User: The target is a bacterial 4a-hydroxytetrahydrobiopterin dehydratase.

Target sequence: MEDKTPLNEEEVAQALRTLPGWRVEGKELCKDYRFENFQQINRFLPRLAATIVEQNHHPDFVFAPGEKRLSIRTTTHSTGGLTQADLDLARALEREARS

Starting minibinder: DEIEIKLEIDPSASAKLKKKIIALFIKDLAKSLKKMIENDGDEDDIMDFAKALKNAIKKIEKKFGVKIKLKLEKDDDDFLDKLKKFFEKN

In silico complex, binder last:
């Protein structure tokens, strides 16, 4: 079980300093993305899909298209907590959201 | 009338894990579309989301070399028929 060690609170807190809008809720790392229009959504959705596949780590998400909102939660289910995989996913998503 | 959205992805032994992740992602987006329809969402917003979903599918097909088909079942409604035909186009 390589690199599936849960992160401690200090490690998570430090990572959150560089992940704007991300927060911890229970054992999940969460963010709500809000979009101004469907053109932004159209650009982001394929990038989200590609990121999930490339990171080999699938978040839980709820997409409310009428509100133009995407709520993302990630955790490492096999450990019941957060791992580096969750942080790497969040960082990759932030890179795609800015481009 | 109830609406059913079916997801079909071509099988390939060499890409089973990636196809599973793609299927989960597309299934979640299809669920969001279904909820908009079931909640009598604005038809223009539903069509805009359908366009975004179809574009995401095309980009995923190209990037990962897969074929994805999203089918809308049971449409006694003019708008639902329009939406079904939209997903049937390439």
């Amino acid at each position: 079980m390589e690199d599936k060690t849960p992160l401690n609170e200090e490690e998570v807190a430090q990572a959150l300093r560089t992940l704007p809008g991300w927060r911890v809720e229970g054992k999940e790392l969460c963010k709500d993305y809000r979009f101004e229009n469907f053109q932004q959504i159209n650009r982001f959705l394929p990038r989200l899909a590609a990121t999930i596949v490339e990171q080999n780590h699938h978040p839980d998400f709820v997409f409310a298209p009428g509100e133009k909102r995407l709520s993302i939660r990630t955790t490492t289910h096999s450990t019941g907590g957060l791992t580096q995989a969750d942080l790497d996913l969040a960082r990759a998503l932030e890179r795609e959201a800015r481009s | 009338d109830e609406i059913e959205i079916k997801l079909e992805i071509d099988p390939s032994a060499s890409a089973k894990l990636k196809k599973k992740i793609i299927a989960l992602f597309i299934k979640d987006l299809a669920k969001s579309l279904k909820k908009m329809i079931e909640n009598d969402g604005d038809e223009d917003d539903i069509m805009d989301f359908a366009k975004a979903l179809k574009n995401a599918i095309k980009k995923i097909e190209k990037k990962f070399g897969v074929k994805i088909k999203l089918k809308l079942e049971k449409d006694d409604d003019d708008f639902l028929d329009k939406l079904k035909k939209f997903f049937e186009k390439n």

Advisor: All structures and binding effects here are computed, not measured.

User: The binder's F49, in helix 2, rests against the target's F63 and P65. If you tried F49→Y, what outcome would you anticipate?

Advisor: Essentially no change in predicted binding. Tyrosine keeps those contacts and also reaches the target's F38, without evident benefit. The starting design remains the baseline.

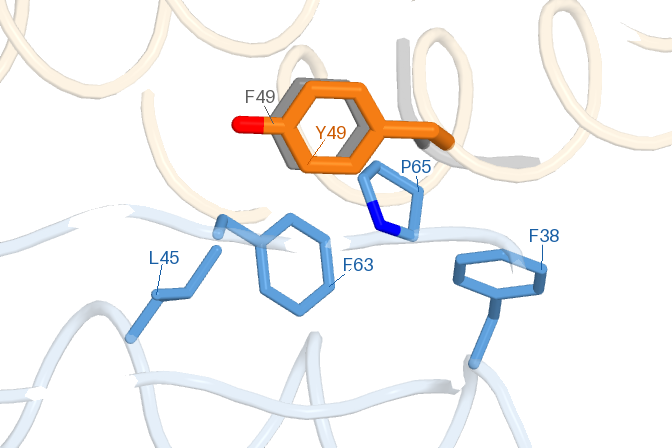
F49→Y beside target F38, F63 and P65, with the old side chain gray, the new one orange and target residues blue. Here and below, any dashes link polar atoms that lie close in one sampled model; the text counts only contacts that most of the models share.

User: In binder helix 1, F25 nestles among the target's L48, A49, I52 and F61. In helix 2, A56 touches target P46. Do F25→D and A56→L, together with F49→I, weaken binding?

Advisor: Yes, severely, by prediction, and no reliable bound arrangement emerges. Putting a charged aspartate into a hydrophobic patch is a likely cause, though the other changes could contribute. The baseline stays.

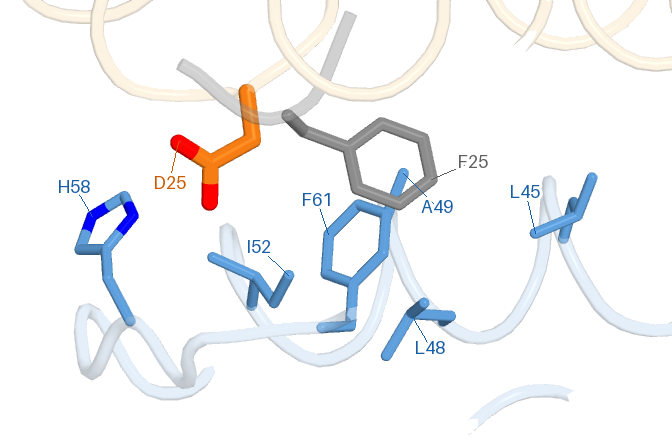
F25→D with target L48, A49, I52 and F61.

User: Does F25→Y alone, in that same patch, sacrifice binding strength?

Advisor: Yes, predicted strength falls, and the binder's placement is again uncertain. Tyrosine adds only a hydroxyl, so I infer that the site lacks either room or a hydrogen-bond partner for it. F25 stays.

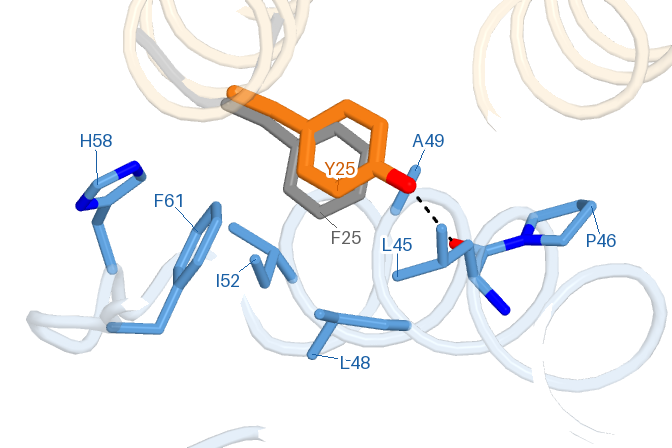
F25→Y with target L48, A49, I52 and F61.

User: The binder's I21 in helix 1 meets target I52, V53 and N56, while D48 in helix 2 meets target F38. Do I21→L and D48→N strengthen or weaken the complex?

Advisor: They strengthen it in the predictions, and both enter the baseline. L21 keeps I52 and V53 but trades N56 for H58, N48 stays against F38, and binder F25 now also reaches target L45. Leucine's shape may fit better, or a neutral amide may suit the aromatic neighbor better than a charge; the trial cannot separate these.

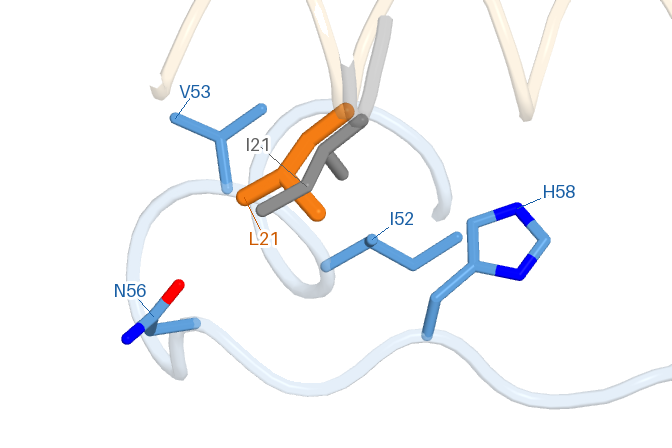
I21→L with target I52, V53, N56 and H58.

User: Binder L29 lies against target L45 and F61, next to F25's patch, and binder A52 is near target N42. So if I introduce F25→M, L29→F and A52→E, does binding go down?

Advisor: Yes, it is predicted to drop sharply, with no dependable docking position. Losing F25's flat ring, enlarging L29 and adding a long charged side chain at 52 could each disturb the fit. None is kept.

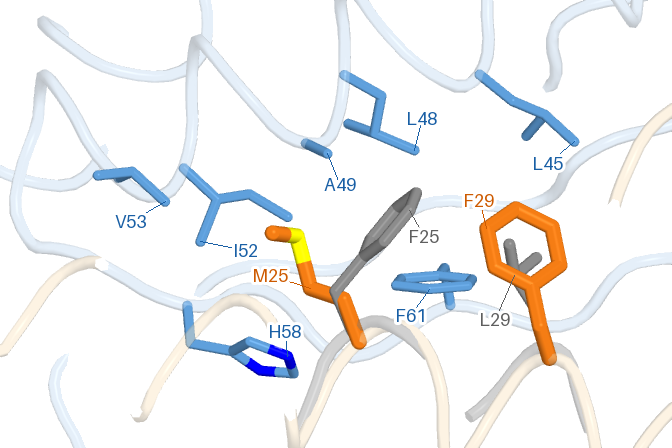
F25→M and L29→F, overlaid on the earlier design's pose, with target L45, A49, I52 and F61.

User: M36, in binder helix 1, touches P65 in a target loop. Would M36→Y tighten or loosen the grip?

Advisor: Tighten it, according to the model, so Y36 joins the baseline. Its partner is still P65. Aromatic rings stack well against proline, which probably gives a better fit than flexible methionine does.

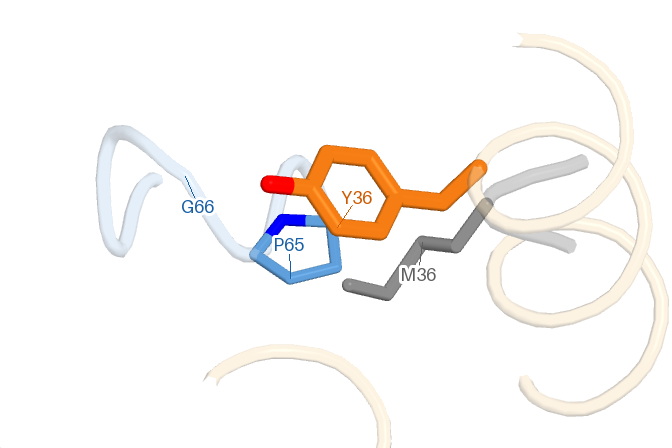
M36→Y with target P65 and G66.

User: Binder A52 only grazes the target's I41, N42 and L45. What would you anticipate from A52→S?

Advisor: A decline in predicted binding, so alanine stays. Serine touches N42 but makes no hydrogen bond to it. Its hydroxyl may give up water without getting anything in return.

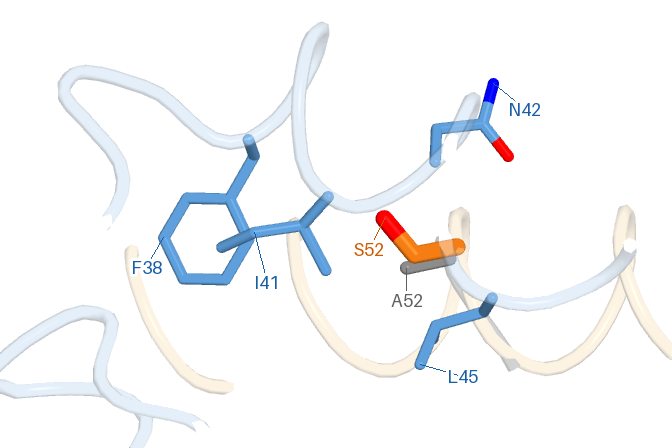
A52→S with target I41, N42 and L45.

User: Binder L24 leans on target H58, D45 skims target F38, P65 and G66, and F49 still meets F63 and P65. Do L24→F, D45→S and F49→R weaken binding?

Advisor: Yes, the computed loss is large and the bound position is unresolved. I suspect arginine, which brings a charge to a nonpolar surface, but no trial isolates it. All are discarded.

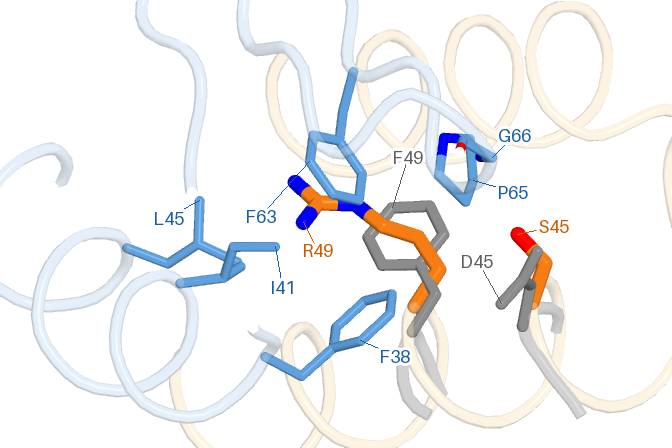
F49→R and D45→S, overlaid on the earlier design's pose, with target F38, F63, P65 and G66.

User: On the current baseline, with F49 against those same target residues, does F49→Y sacrifice binding strength?

Advisor: Yes, this time predicted strength is lost, and F49 stays. Tyrosine reaches F38, F63 and P65 just as in the first trial, so the contacts don't explain the difference. Perhaps the nearby Y36 and N48 now leave less freedom to accommodate it.

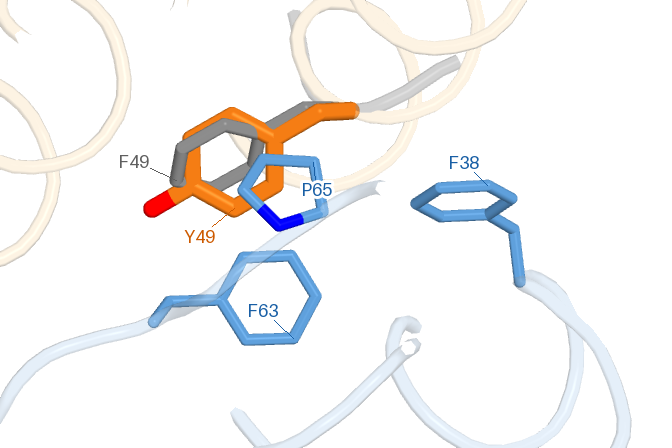
F49→Y with target F38, F63 and P65.

User: The binder's S32 hydrogen-bonds to the backbone of F63 in a target strand, and its K59 lies against target P46. Do S32→L and K59→Y strengthen or weaken the complex?

Advisor: They weaken it greatly in the model, and neither is kept. L32 touches F61, V62 and F63 but cannot make the side-chain hydrogen bond. Y59 stays on P46, and binder F25 loses target L45. The likeliest explanation is that bulky leucine covers a backbone group that serine used to satisfy.

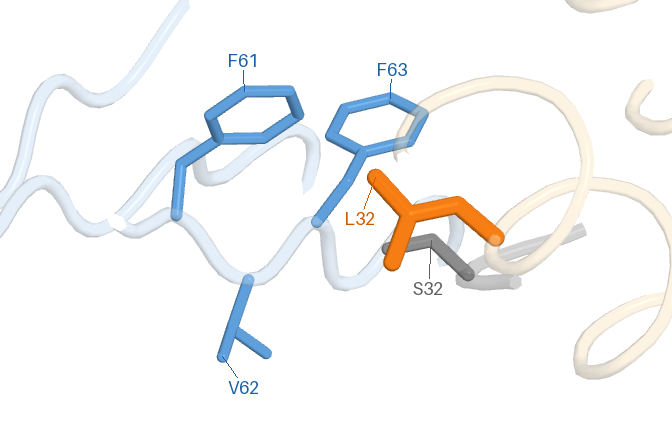
S32→L with target F61, V62 and F63.

User: Binder A52 sits loosely by target I41, N42 and L45, while A56 and K59 both contact target P46. If I introduce A52→S, A56→T and K59→Y, does binding go down?

Advisor: No, predicted binding goes up, and this becomes the baseline. S52 now hydrogen-bonds to N42, T56 meets L45, and Y59 lies against P46. The gain comes even though binder F25 loses target L45 and binder F64 loses target A50. Since serine alone was unfavorable, its new neighbors may position it to make the bond, or may supply the gain themselves.

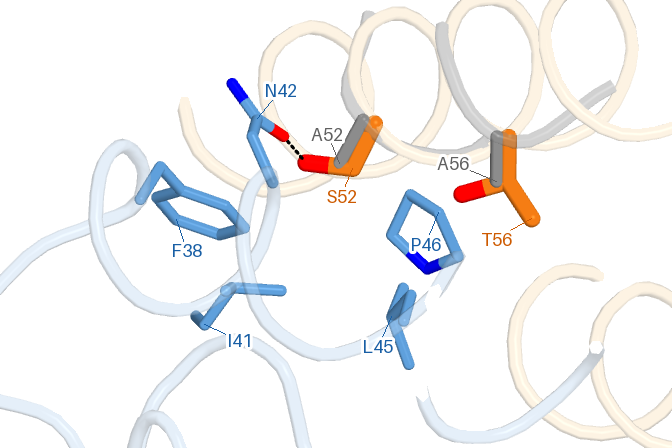
A52→S and A56→T with target N42, L45 and P46.

User: Binder L29 bridges target L45 and F61, Y36 covers P65, and Y59 covers P46. Would L29→N, Y36→H and Y59→L tighten or loosen the grip?

Advisor: Loosen it considerably, the predictions say, so the baseline stands. N29 keeps F61 but loses L45, while H36 and L59 still touch their prolines. Binder F25 regains L45, but binder N55 loses its hydrogen bond to the backbone of target N42. A polar residue in the hydrophobic center and smaller side chains on the prolines may all cost something.

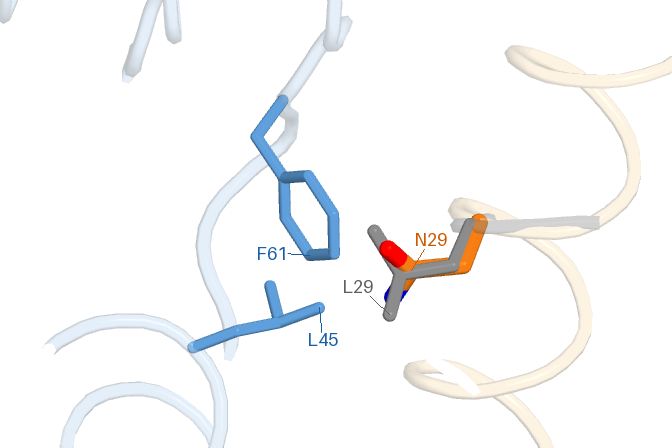
L29→N with target L45 and F61.

User: With binder F49 against target F63 and P65, and N55 bonded to the backbone of target N42, what would you anticipate from F49→T and N55→I?

Advisor: Essentially no predicted change, so neither is adopted. T49 retains both partners, and I55 touches N42 without the hydrogen bond. Binder L17, L29 and Y36 pick up target N56, F63 and G66 respectively, while T56 loses L45. Position 49 apparently need not be aromatic, though gains and losses may be canceling.

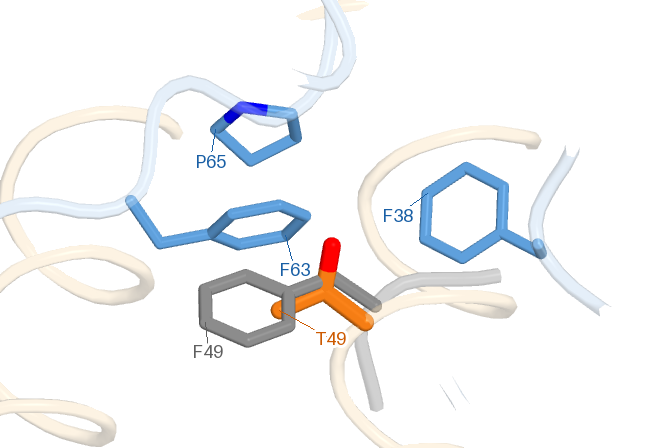
F49→T with target F38, F63 and P65.

User: Binder L17 brushes target N56, N55 still has its bond to N42, and K63 touches target A50. Do L17→G, N55→I and K63→E weaken binding?

Advisor: No, they are predicted to strengthen it, and all enter the baseline. I55 lies against N42, while G17 and E63 make no lasting contact with the target. Isoleucine may offer a better surface than asparagine, but the contacts don't clearly explain the gain, and no single change can be credited.

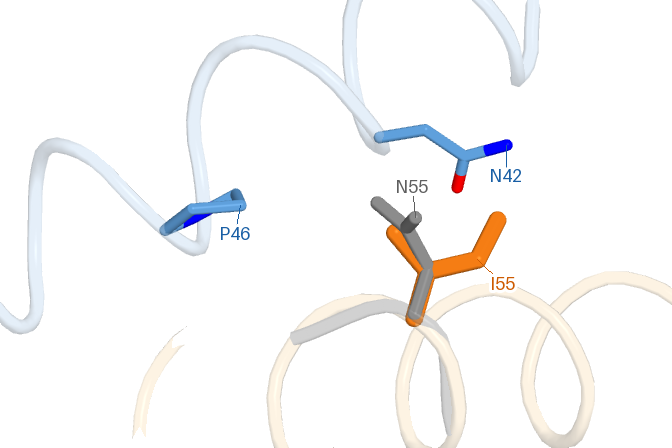
N55→I with target N42 and P46.

User: The binder's S52 hydrogen-bonds to target N42. Does S52→Q sacrifice binding strength?

Advisor: Yes, a great deal of it by prediction, so S52 stays. Glutamine touches I41 and N42 and even bonds to the N42 backbone, but binder L21, far across the interface, loses target H58. The longer side chain probably pushes the binder out of its seat, and a hydrogen bond cannot make up for that.

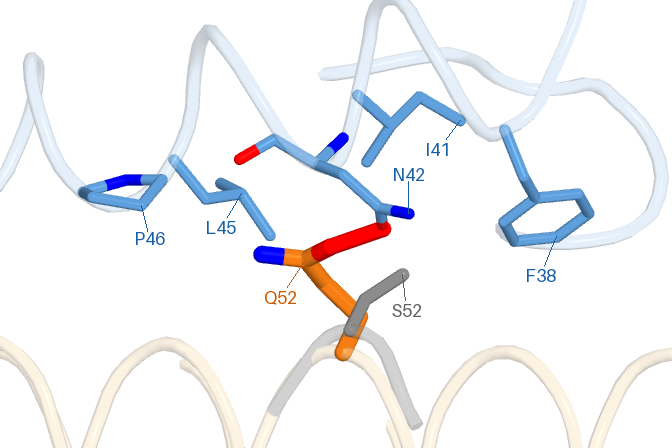
S52→Q with target I41, N42 and L45.

User: Binder I22 is just within reach of target V53, S52 bonds to N42, and T56 contacts L45. Do I22→L, S52→L and T56→P strengthen or weaken the complex?

Advisor: They weaken the modelled complex markedly and are dropped. L22 meets V53 and P56 keeps L45, but L52 touches F38 instead of bonding to N42. Binder L21, D45 and N48 lose target H58, P65 and F38 respectively. Bulk at 52 may again shift the binder, and proline is likely to distort helix 2.

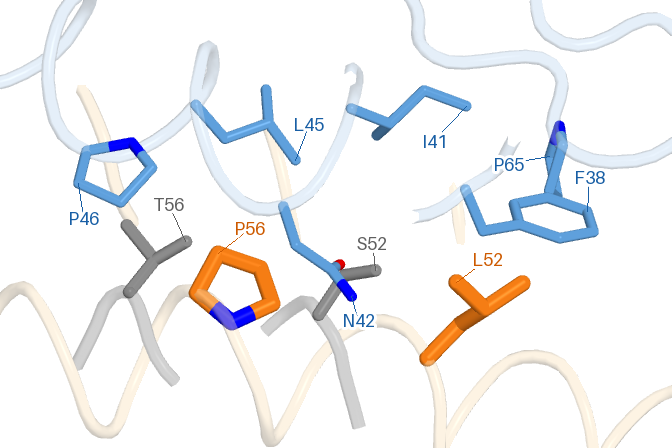
S52→L and T56→P with target F38, N42 and L45.

User: D44, in binder helix 2, has no persistent contact with the target. If I introduce D44→E, does binding go down?

Advisor: No, predicted binding holds steady. Glutamate carries the same charge and also stays clear of the target, so little effect is unsurprising. The baseline keeps D44.

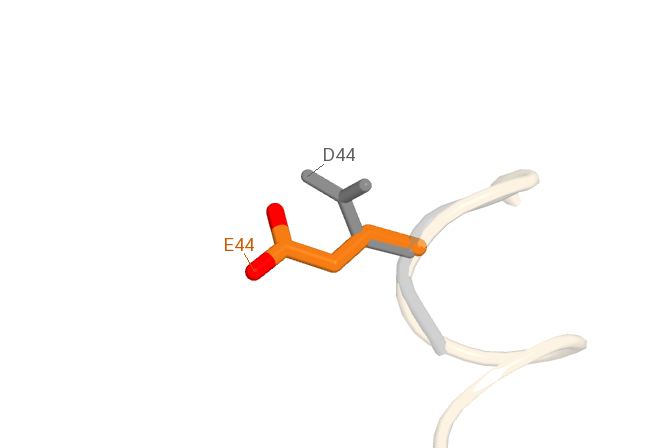
D44→E, with no target residue close enough to draw.

User: Which design comes out best overall?

Advisor: The baseline carrying L17→G, I21→L, M36→Y, D48→N, A52→S, N55→I, A56→T, K59→Y and K63→E. It is predicted to bind far better than the starting design, and its interface is modelled with confidence.

Final sequence: DEIEIKLEIDPSASAKGKKKLIALFIKDLAKSLKKYIENDGDEDDIMNFAKSLKITIKYIEKEFGVKIKLKLEKDDDDFLDKLKKFFEKN

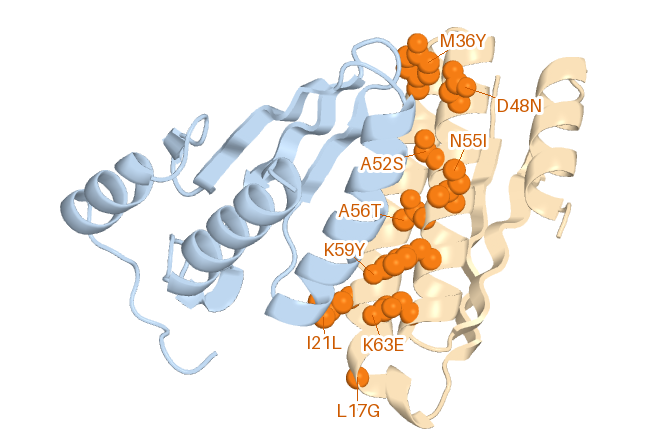
The whole final complex, with the target pale blue, the binder pale orange and side chains that differ from the start as orange spheres.

User: What does this target want from a binder?

Advisor: The predictions favor a hydrophobic center on binder helix 1, with F25 against target L48, A49, I52 and F61, L29 against L45 and F61, and L21 by I52, V53 and H58. Small, polar S32 pairs with the target's F63 backbone. Tyrosines at binder positions 36 and 59 cover target P65 and P46, though only Y36 shows its benefit in isolation.

On helix 2, they favor a small residue at 52, with serine bonding to target N42 once T56 and Y59 accompany it. F49 suits target F63 and P65, and threonine is tolerated there alongside I55. Neutral N48 and I55 belong to favorable combinations, but their individual worth is unknown.

The predictions argue against even an added hydroxyl at 25, tyrosine at 49 in the improved binder, and long side chains at 52. On the weaker evidence of combined changes, they also disfavor charge at 25 or 49, a polar residue at 29, bulk at 32 and proline within helix 2.